Client: My target is an ATP-dependent DNA ligase family profile domain-containing protein from Gloeobacterales cyanobacterium ES-bin-141.

Its sequence: MMTSRFFLRPEKVCNALLGESVLLCAEWKYDGMGYSCTTADYCIDAISSGGLANTLTLYAESEFRDIVQEVKLVLMVNNKATRKVAIDKFRDTILTLFREIDIAVPTGLIYALYEENPTRFEQDYGTVELQLDRTRTDTWCVVILPAL

My starting minibinder, 65 residues long: HISAHNYFMLRRAKRKLERVLERFPGNKQAQKALGLVKAGLKYEMSAETIEAIIEFAIKVIQENA

Folding the sequences together gives this model.
């Protein structure tokens, strides 16, 4: 099947990680620019006094209420001292997300993550892109653009 | 520091304001909103300031839909 059925079920996508007990559910709703959901930022490590936590967030968006056009799993590396733990958790969460929305993980995606090599993968279900934005805080995104 | 939600709202607003300016290059409100959104993505700002930028950007986007 070229497109996962979950991309036609936005609330399923928004709650794909609920079973992990680490990411809270998110409501799919109009946000002023279209439809989207964003989970609360999940703190990967316990915050020490005076330190910031590395965070994980699931986000999805669309122009339409009943179709998902874009899914992002986001790691914000706010604390470089625990970067390795954060990257490992990001990897595990990527694997869980792809399993829960029934799409295959692109060959080389996890390798690209550990090589810190942003790259793009064309799959039968759509496009997967690993992005790194270093403008402020290092922000890693796995972006899924379904072939709808 | 910026929440993931605000980060994504700024990036979405940036794309939409760029489309408004493709259609209406002289739209001063859209020019101002895009400048503020770009600043929010580049510089540290309070959550309140970023949220105000997002609200202004949304208003401009909706008025030019």
């Amino acid at each position: 099947m070229m497109t996962s059925r979950f991309f036609l079920r936005p609330e399923k996508v928004c709650n794909a990680l609920l079973g992990e007990s680490v990411l809270l559910c998110a409501e799919w709703k109009y946000d002023g620019m279209g439809y989207s959901c964003t989970t609360a930022d999940y703190c990967i490590d316990a915050i020490s006094s005076g330190g910031l936590a590395n965070t994980l967030t699931l986000y999805a968006e669309s122009e339409f209420r009943d179709i998902v056009q874009e899914v992002k799993l986001v790691l914000m590396v706010n604390n470089k001292a625990t970067r390795k733990v954060a990257i490992d958790k990001f990897r595990d969460t990527i694997l869980t997300l792809f399993r829960e929305i029934d799409i295959a993980v692109p060959t080389g995606l996890i390798y690209a993550l550990y090589e810190e090599n942003p790259t793009r993968f064309e799959q039968d279900y759509g496009t997967v892109e690993l992005q790194l934005d270093r403008t402020r805080t290092d922000t890693w995104c796995v972006v899924i653009l379904p072939a709808l | 520091h910026i929440s993931a939600h605000n980060y994504f709202m700024l990036r979405r607003a940036k794309r939409k304001l760029e489309r408004v300016l493709e259609r209406f290059p002289g739209n001063k409100q859209a020019q101002k909103a895009l400048g503020l959104v770009k600043a929010g993505l580049k510089y540290e700002m309070s959550a309140e300031t970023i949220e105000a930028i997002i609200e202004f950007a949304i208003k401009v986007i909706q008025e030019n839909a």

What is the site like?

Consultant: The target's strands present T38, T57, Y59, E61, K72 and V74, while its loops supply D31, G32, M33, E63 and R136. The binder has three helices and meets this surface mainly through the first. All structures and outcomes here are computed predictions, untested by experiment. Each trial is compared with the parent, the best design so far.

Client: Is the effect of A13→V on affinity positive, negative, or null?

Consultant: Negative, as predicted. In helix 1, valine rests against the target's M33 just as alanine does, but neighboring binder residue R12 loses its contacts with target G34, Y35 and E63. The branched side chain may crowd this spot.

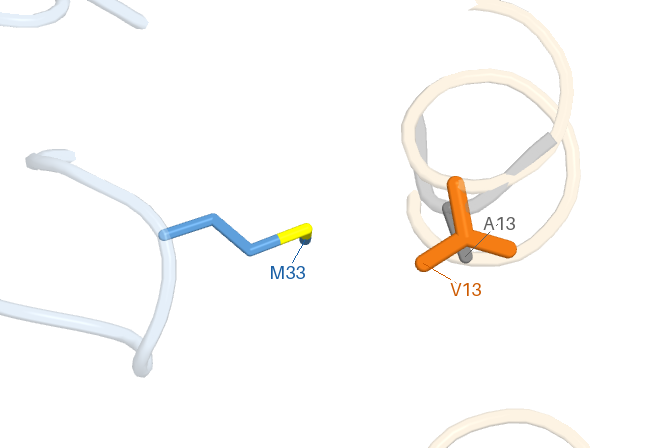
A13→V beside target M33, with the old side chain gray, the new one orange and target residues blue. In every panel, a dashed line is a polar contact in that particular model; the text goes by what most predictions agree on, which may be fewer bonds.

Client: True or false: I58→K strengthens binding.

Consultant: False; predicted binding gets weaker. The helix 3 isoleucine lies against target G32 and M33. Lysine keeps both contacts and adds a hydrogen bond to the target's D31 backbone, which apparently cannot make up for replacing a branched, nonpolar side chain.

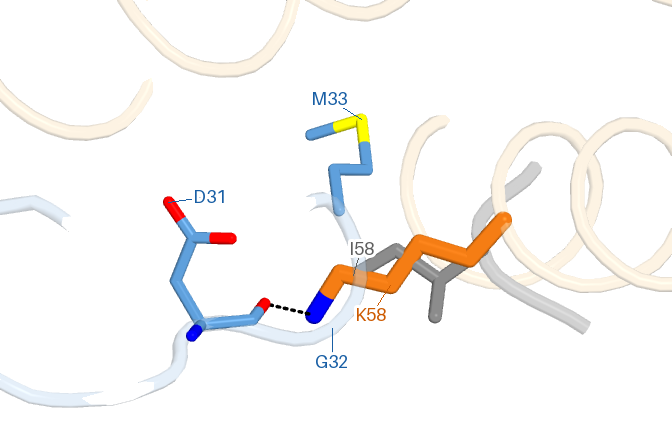
I58→K with target D31, G32 and M33.

Client: Is I50→M bad news for binding?

Consultant: No, the prediction is neither good nor bad, so the parent stays. Either side chain at this helix 3 position only grazes target R136. The binder's H1 loses contact with target L52, at no evident cost.

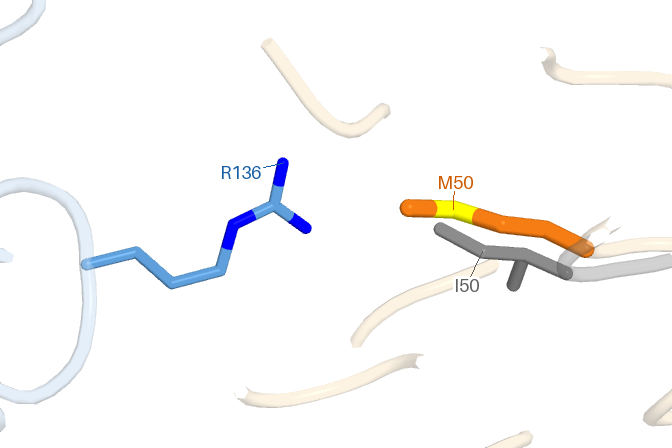
I50→M with target R136.

Client: Does A4→R have a positive, negative, or null effect?

Consultant: A strongly negative one is predicted. The helix 1 alanine sits against target T57, and with arginine the binder has no reliable placement. There may be too little room against the strand for a long side chain.

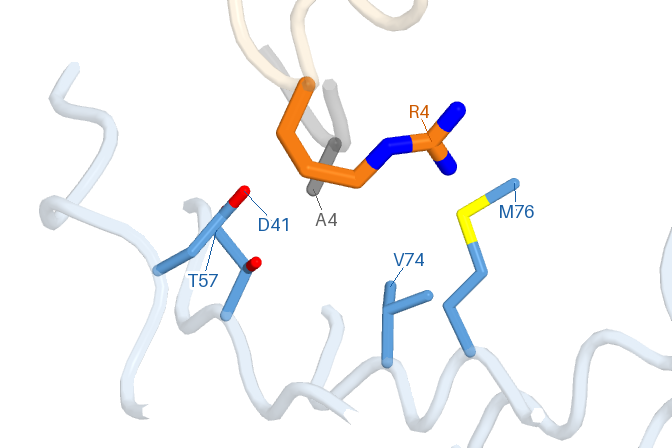
A4→R with target D41, T57, V74 and M76.

Client: True or false: A4→L improves binding.

Consultant: False; computed binding is far weaker. Alanine's contact with target T57 again gives way to an uncertain arrangement. Leucine is uncharged, so size looks like the problem it shares with arginine.

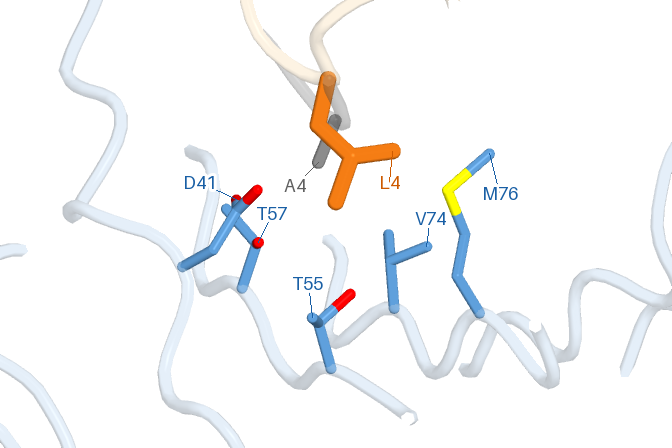
A4→L with target D41, T55, T57, V74 and M76.

Client: Is F8→W bad news?

Consultant: Yes, binding is expected to weaken. Phenylalanine in helix 1 lies on target Y59, K72 and V74. Tryptophan keeps these and reaches C141, but other contacts shift, including the loss of binder Y7's contact with target T139. The larger ring may disturb the surrounding fit.

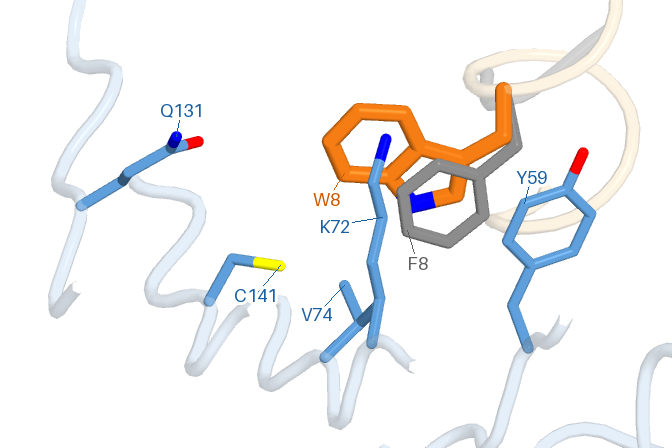
F8→W with target Y59, K72, V74, Q131 and C141.

Client: And F8→H: positive, negative, or null?

Consultant: Negative, by the prediction. Histidine still meets target Y59 and K72 but loses V74. A smaller, more polar ring is probably a poor partner for that hydrophobic valine.

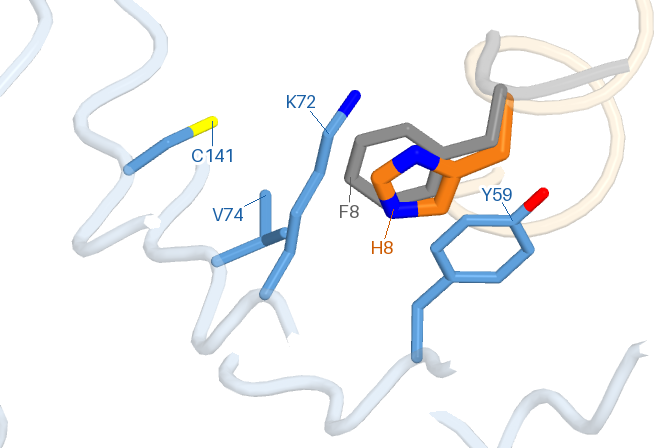
F8→H with target Y59, K72, V74 and C141.

Client: True or false: I58→L tightens binding.

Consultant: False; modelled binding weakens. Leucine touches target G32 and M33 as isoleucine does, so the contacts don't explain the result. Taken with the lysine trial, it suggests that isoleucine's particular shape matters.

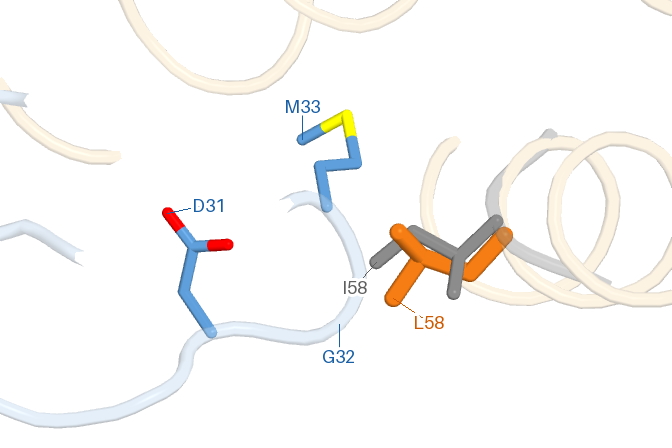
I58→L with target D31, G32 and M33.

Client: Is A4→E bad news for the binder?

Consultant: Yes, very bad for predicted binding. Where alanine fits against target T57, glutamate leaves no trustworthy pose. Positive, nonpolar and negative replacements all fare much worse, which points to limited space.

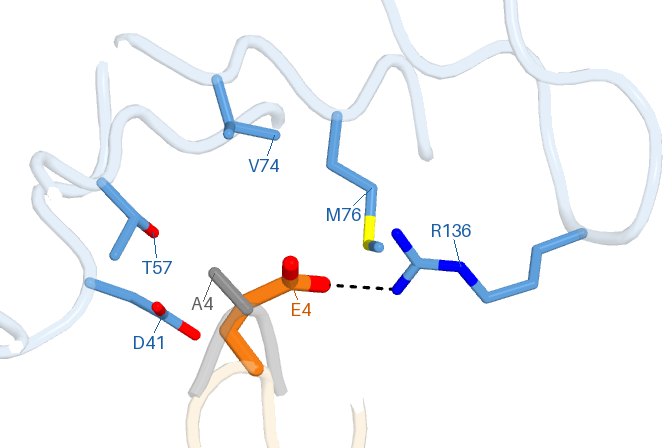
A4→E with target D41, T57, V74, M76 and R136.

Client: Is the effect of R12→Y positive, negative, or null?

Consultant: Sharply negative for computed affinity. From helix 1, arginine forms salt bridges with target D31, E61 and E63, lies against M33 and G34, and hydrogen-bonds to the backbones of Y35 and S62. With tyrosine, the binder cannot be placed with confidence. A neutral ring presumably cannot serve this acidic cluster.

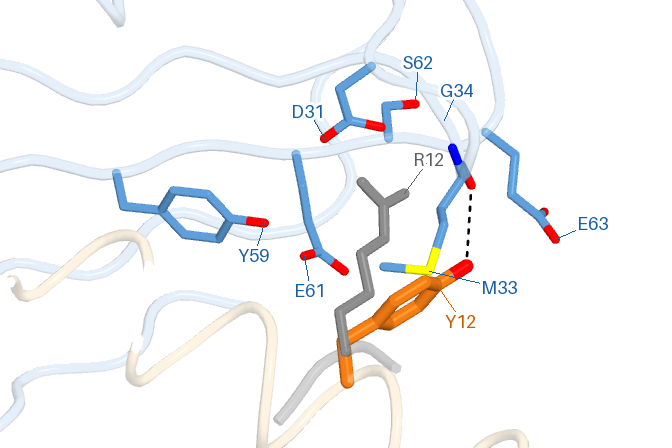
R12→Y with target D31, M33, G34, Y59, E61, S62 and E63.

Client: True or false: A13→L strengthens binding.

Consultant: False; binding is predicted to weaken. Alanine touches target M33, but the leucine pose is too uncertain to read contacts from. As with valine, extra bulk seems unwelcome here.

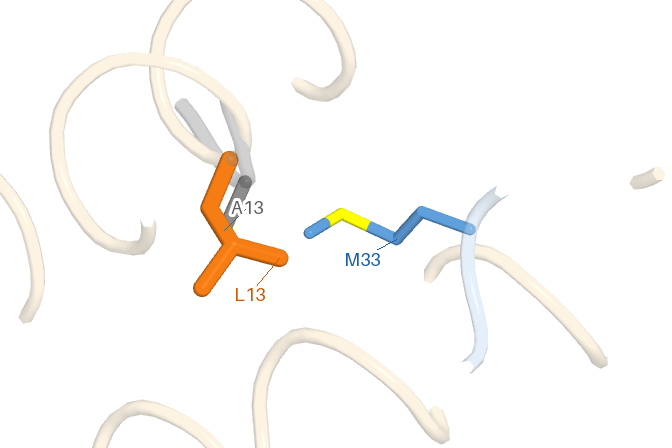
A13→L with target M33.

Client: Is M9→G bad news?

Consultant: Yes, expected affinity falls. The helix 1 methionine rests on target D31 and M33, whereas glycine hardly reaches M33. Binder A13 also loses its contact with M33, and binder K16 its hydrogen bond to that residue's backbone. Removing the side chain probably loosens the fit around this loop, and glycine also tends to destabilize helices.

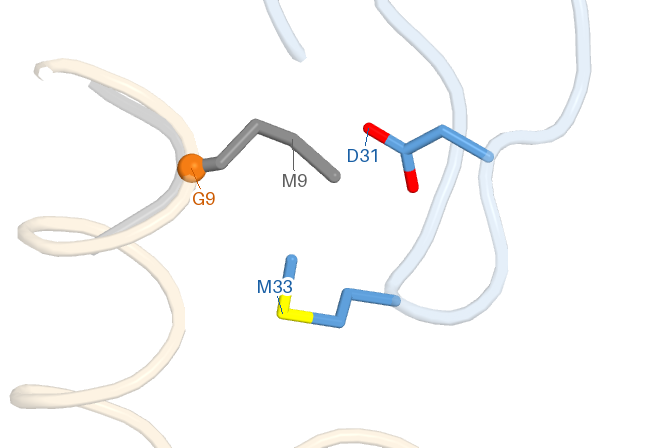
M9→G with target D31 and M33.

Client: Positive, negative, or null for R12→H?

Consultant: Negative, and by a large predicted margin. Arginine's network around target D31, E61 and E63 gives way to an unreliable pose. Histidine is shorter and mostly neutral, so this position likely needs both reach and positive charge.

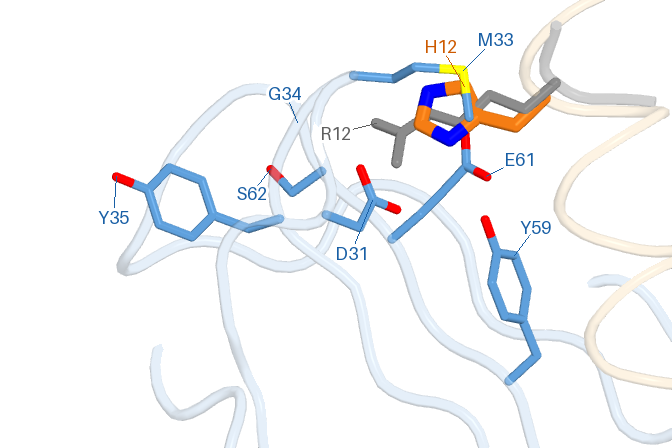
R12→H with target D31, M33, G34, Y35, Y59, E61 and S62.

Client: True or false: H5→M improves binding.

Consultant: False; computed binding gets weaker. Histidine in helix 1 both touches target T38 and hydrogen-bonds to it. Methionine keeps only the touch, and binder R12 loses its salt bridge to target E63. The missing hydrogen bond is a plausible cause.

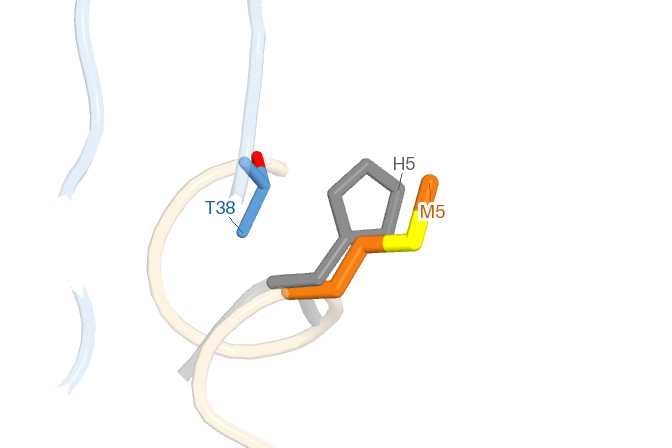
H5→M with target T38.

Client: Is F8→L bad news for binding?

Consultant: No, it's good news: predicted binding improves, and this design becomes the parent. Leucine keeps target Y59 and V74 while letting go of K72. A compact hydrophobic side chain may suit this patch better than the rings tried. Binder R12 loses its salt bridge to target E63 here too, so that loss alone is unlikely to explain the earlier setbacks.

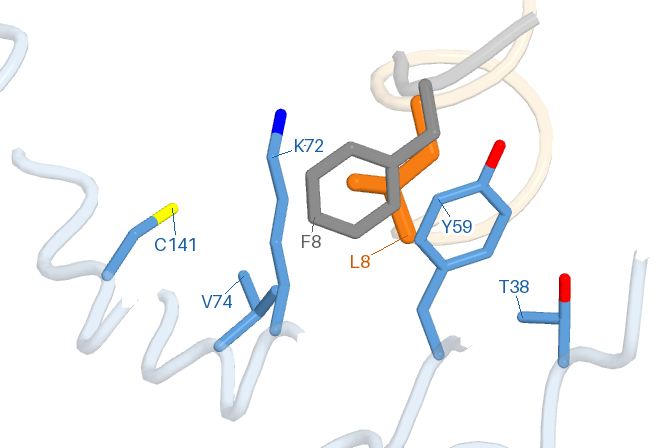
F8→L with target T38, Y59, K72, V74 and C141.

Client: On that parent, is the effect of I50→D positive, negative, or null?

Consultant: Positive for predicted affinity, and the change is kept. Isoleucine only brushes target R136, whereas aspartate forms a salt bridge with it. The backbones of binder L41 and M45 gain hydrogen bonds to target T135 and R136, respectively, although binder H5 and K42 no longer rest against target T38 and T135. Since methionine makes little difference here, the complementary charge probably helps secure this loop.

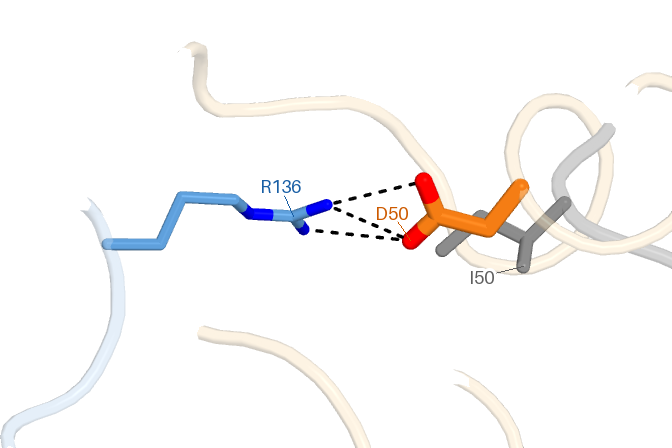
I50→D with target R136.

Client: Which design is best overall?

Consultant: The one carrying F8→L/I50→D. It is predicted to bind far better than the start, with a confidently modelled interface.

Its sequence: HISAHNYLMLRRAKRKLERVLERFPGNKQAQKALGLVKAGLKYEMSAETDEAIIEFAIKVIQENA

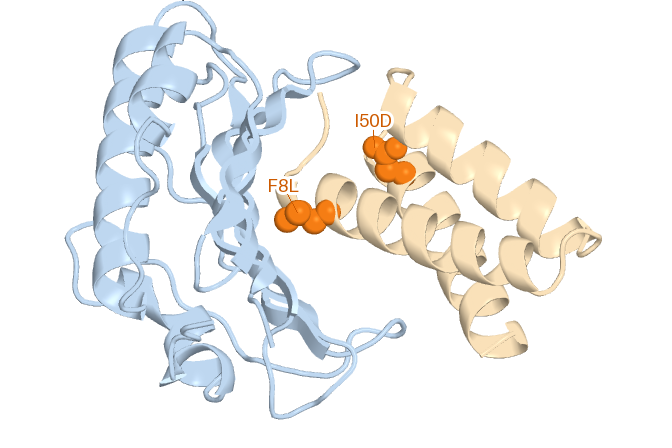
The final complex, with the target pale blue, the binder pale orange and the side chains of F8→L/I50→D as orange spheres.

Client: So what does this target want from a binder?

Consultant: The predictions favor an interface carried by helix 1, with arginine at position 12 reaching the target's acidic D31 and E61 and the backbone nearby. Against the strands, they favor a small alanine at 4, facing target T57, and a compact hydrophobic leucine at 8, on target Y59 and V74. Around the target's M33, they favor methionine at 9, alanine at 13 and isoleucine at 58. Aspartate at 50 supplies a negative partner for target R136, and histidine at 5 does better than methionine.

They argue against added bulk at 4 or 13, tyrosine or histidine at 12, tryptophan or histidine at 8, and glycine at 9. At 58, both lysine and the closely related leucine are worth avoiding. An extra contact is not enough by itself: the favored side chains appear to match the size, shape and charge of the patch they face.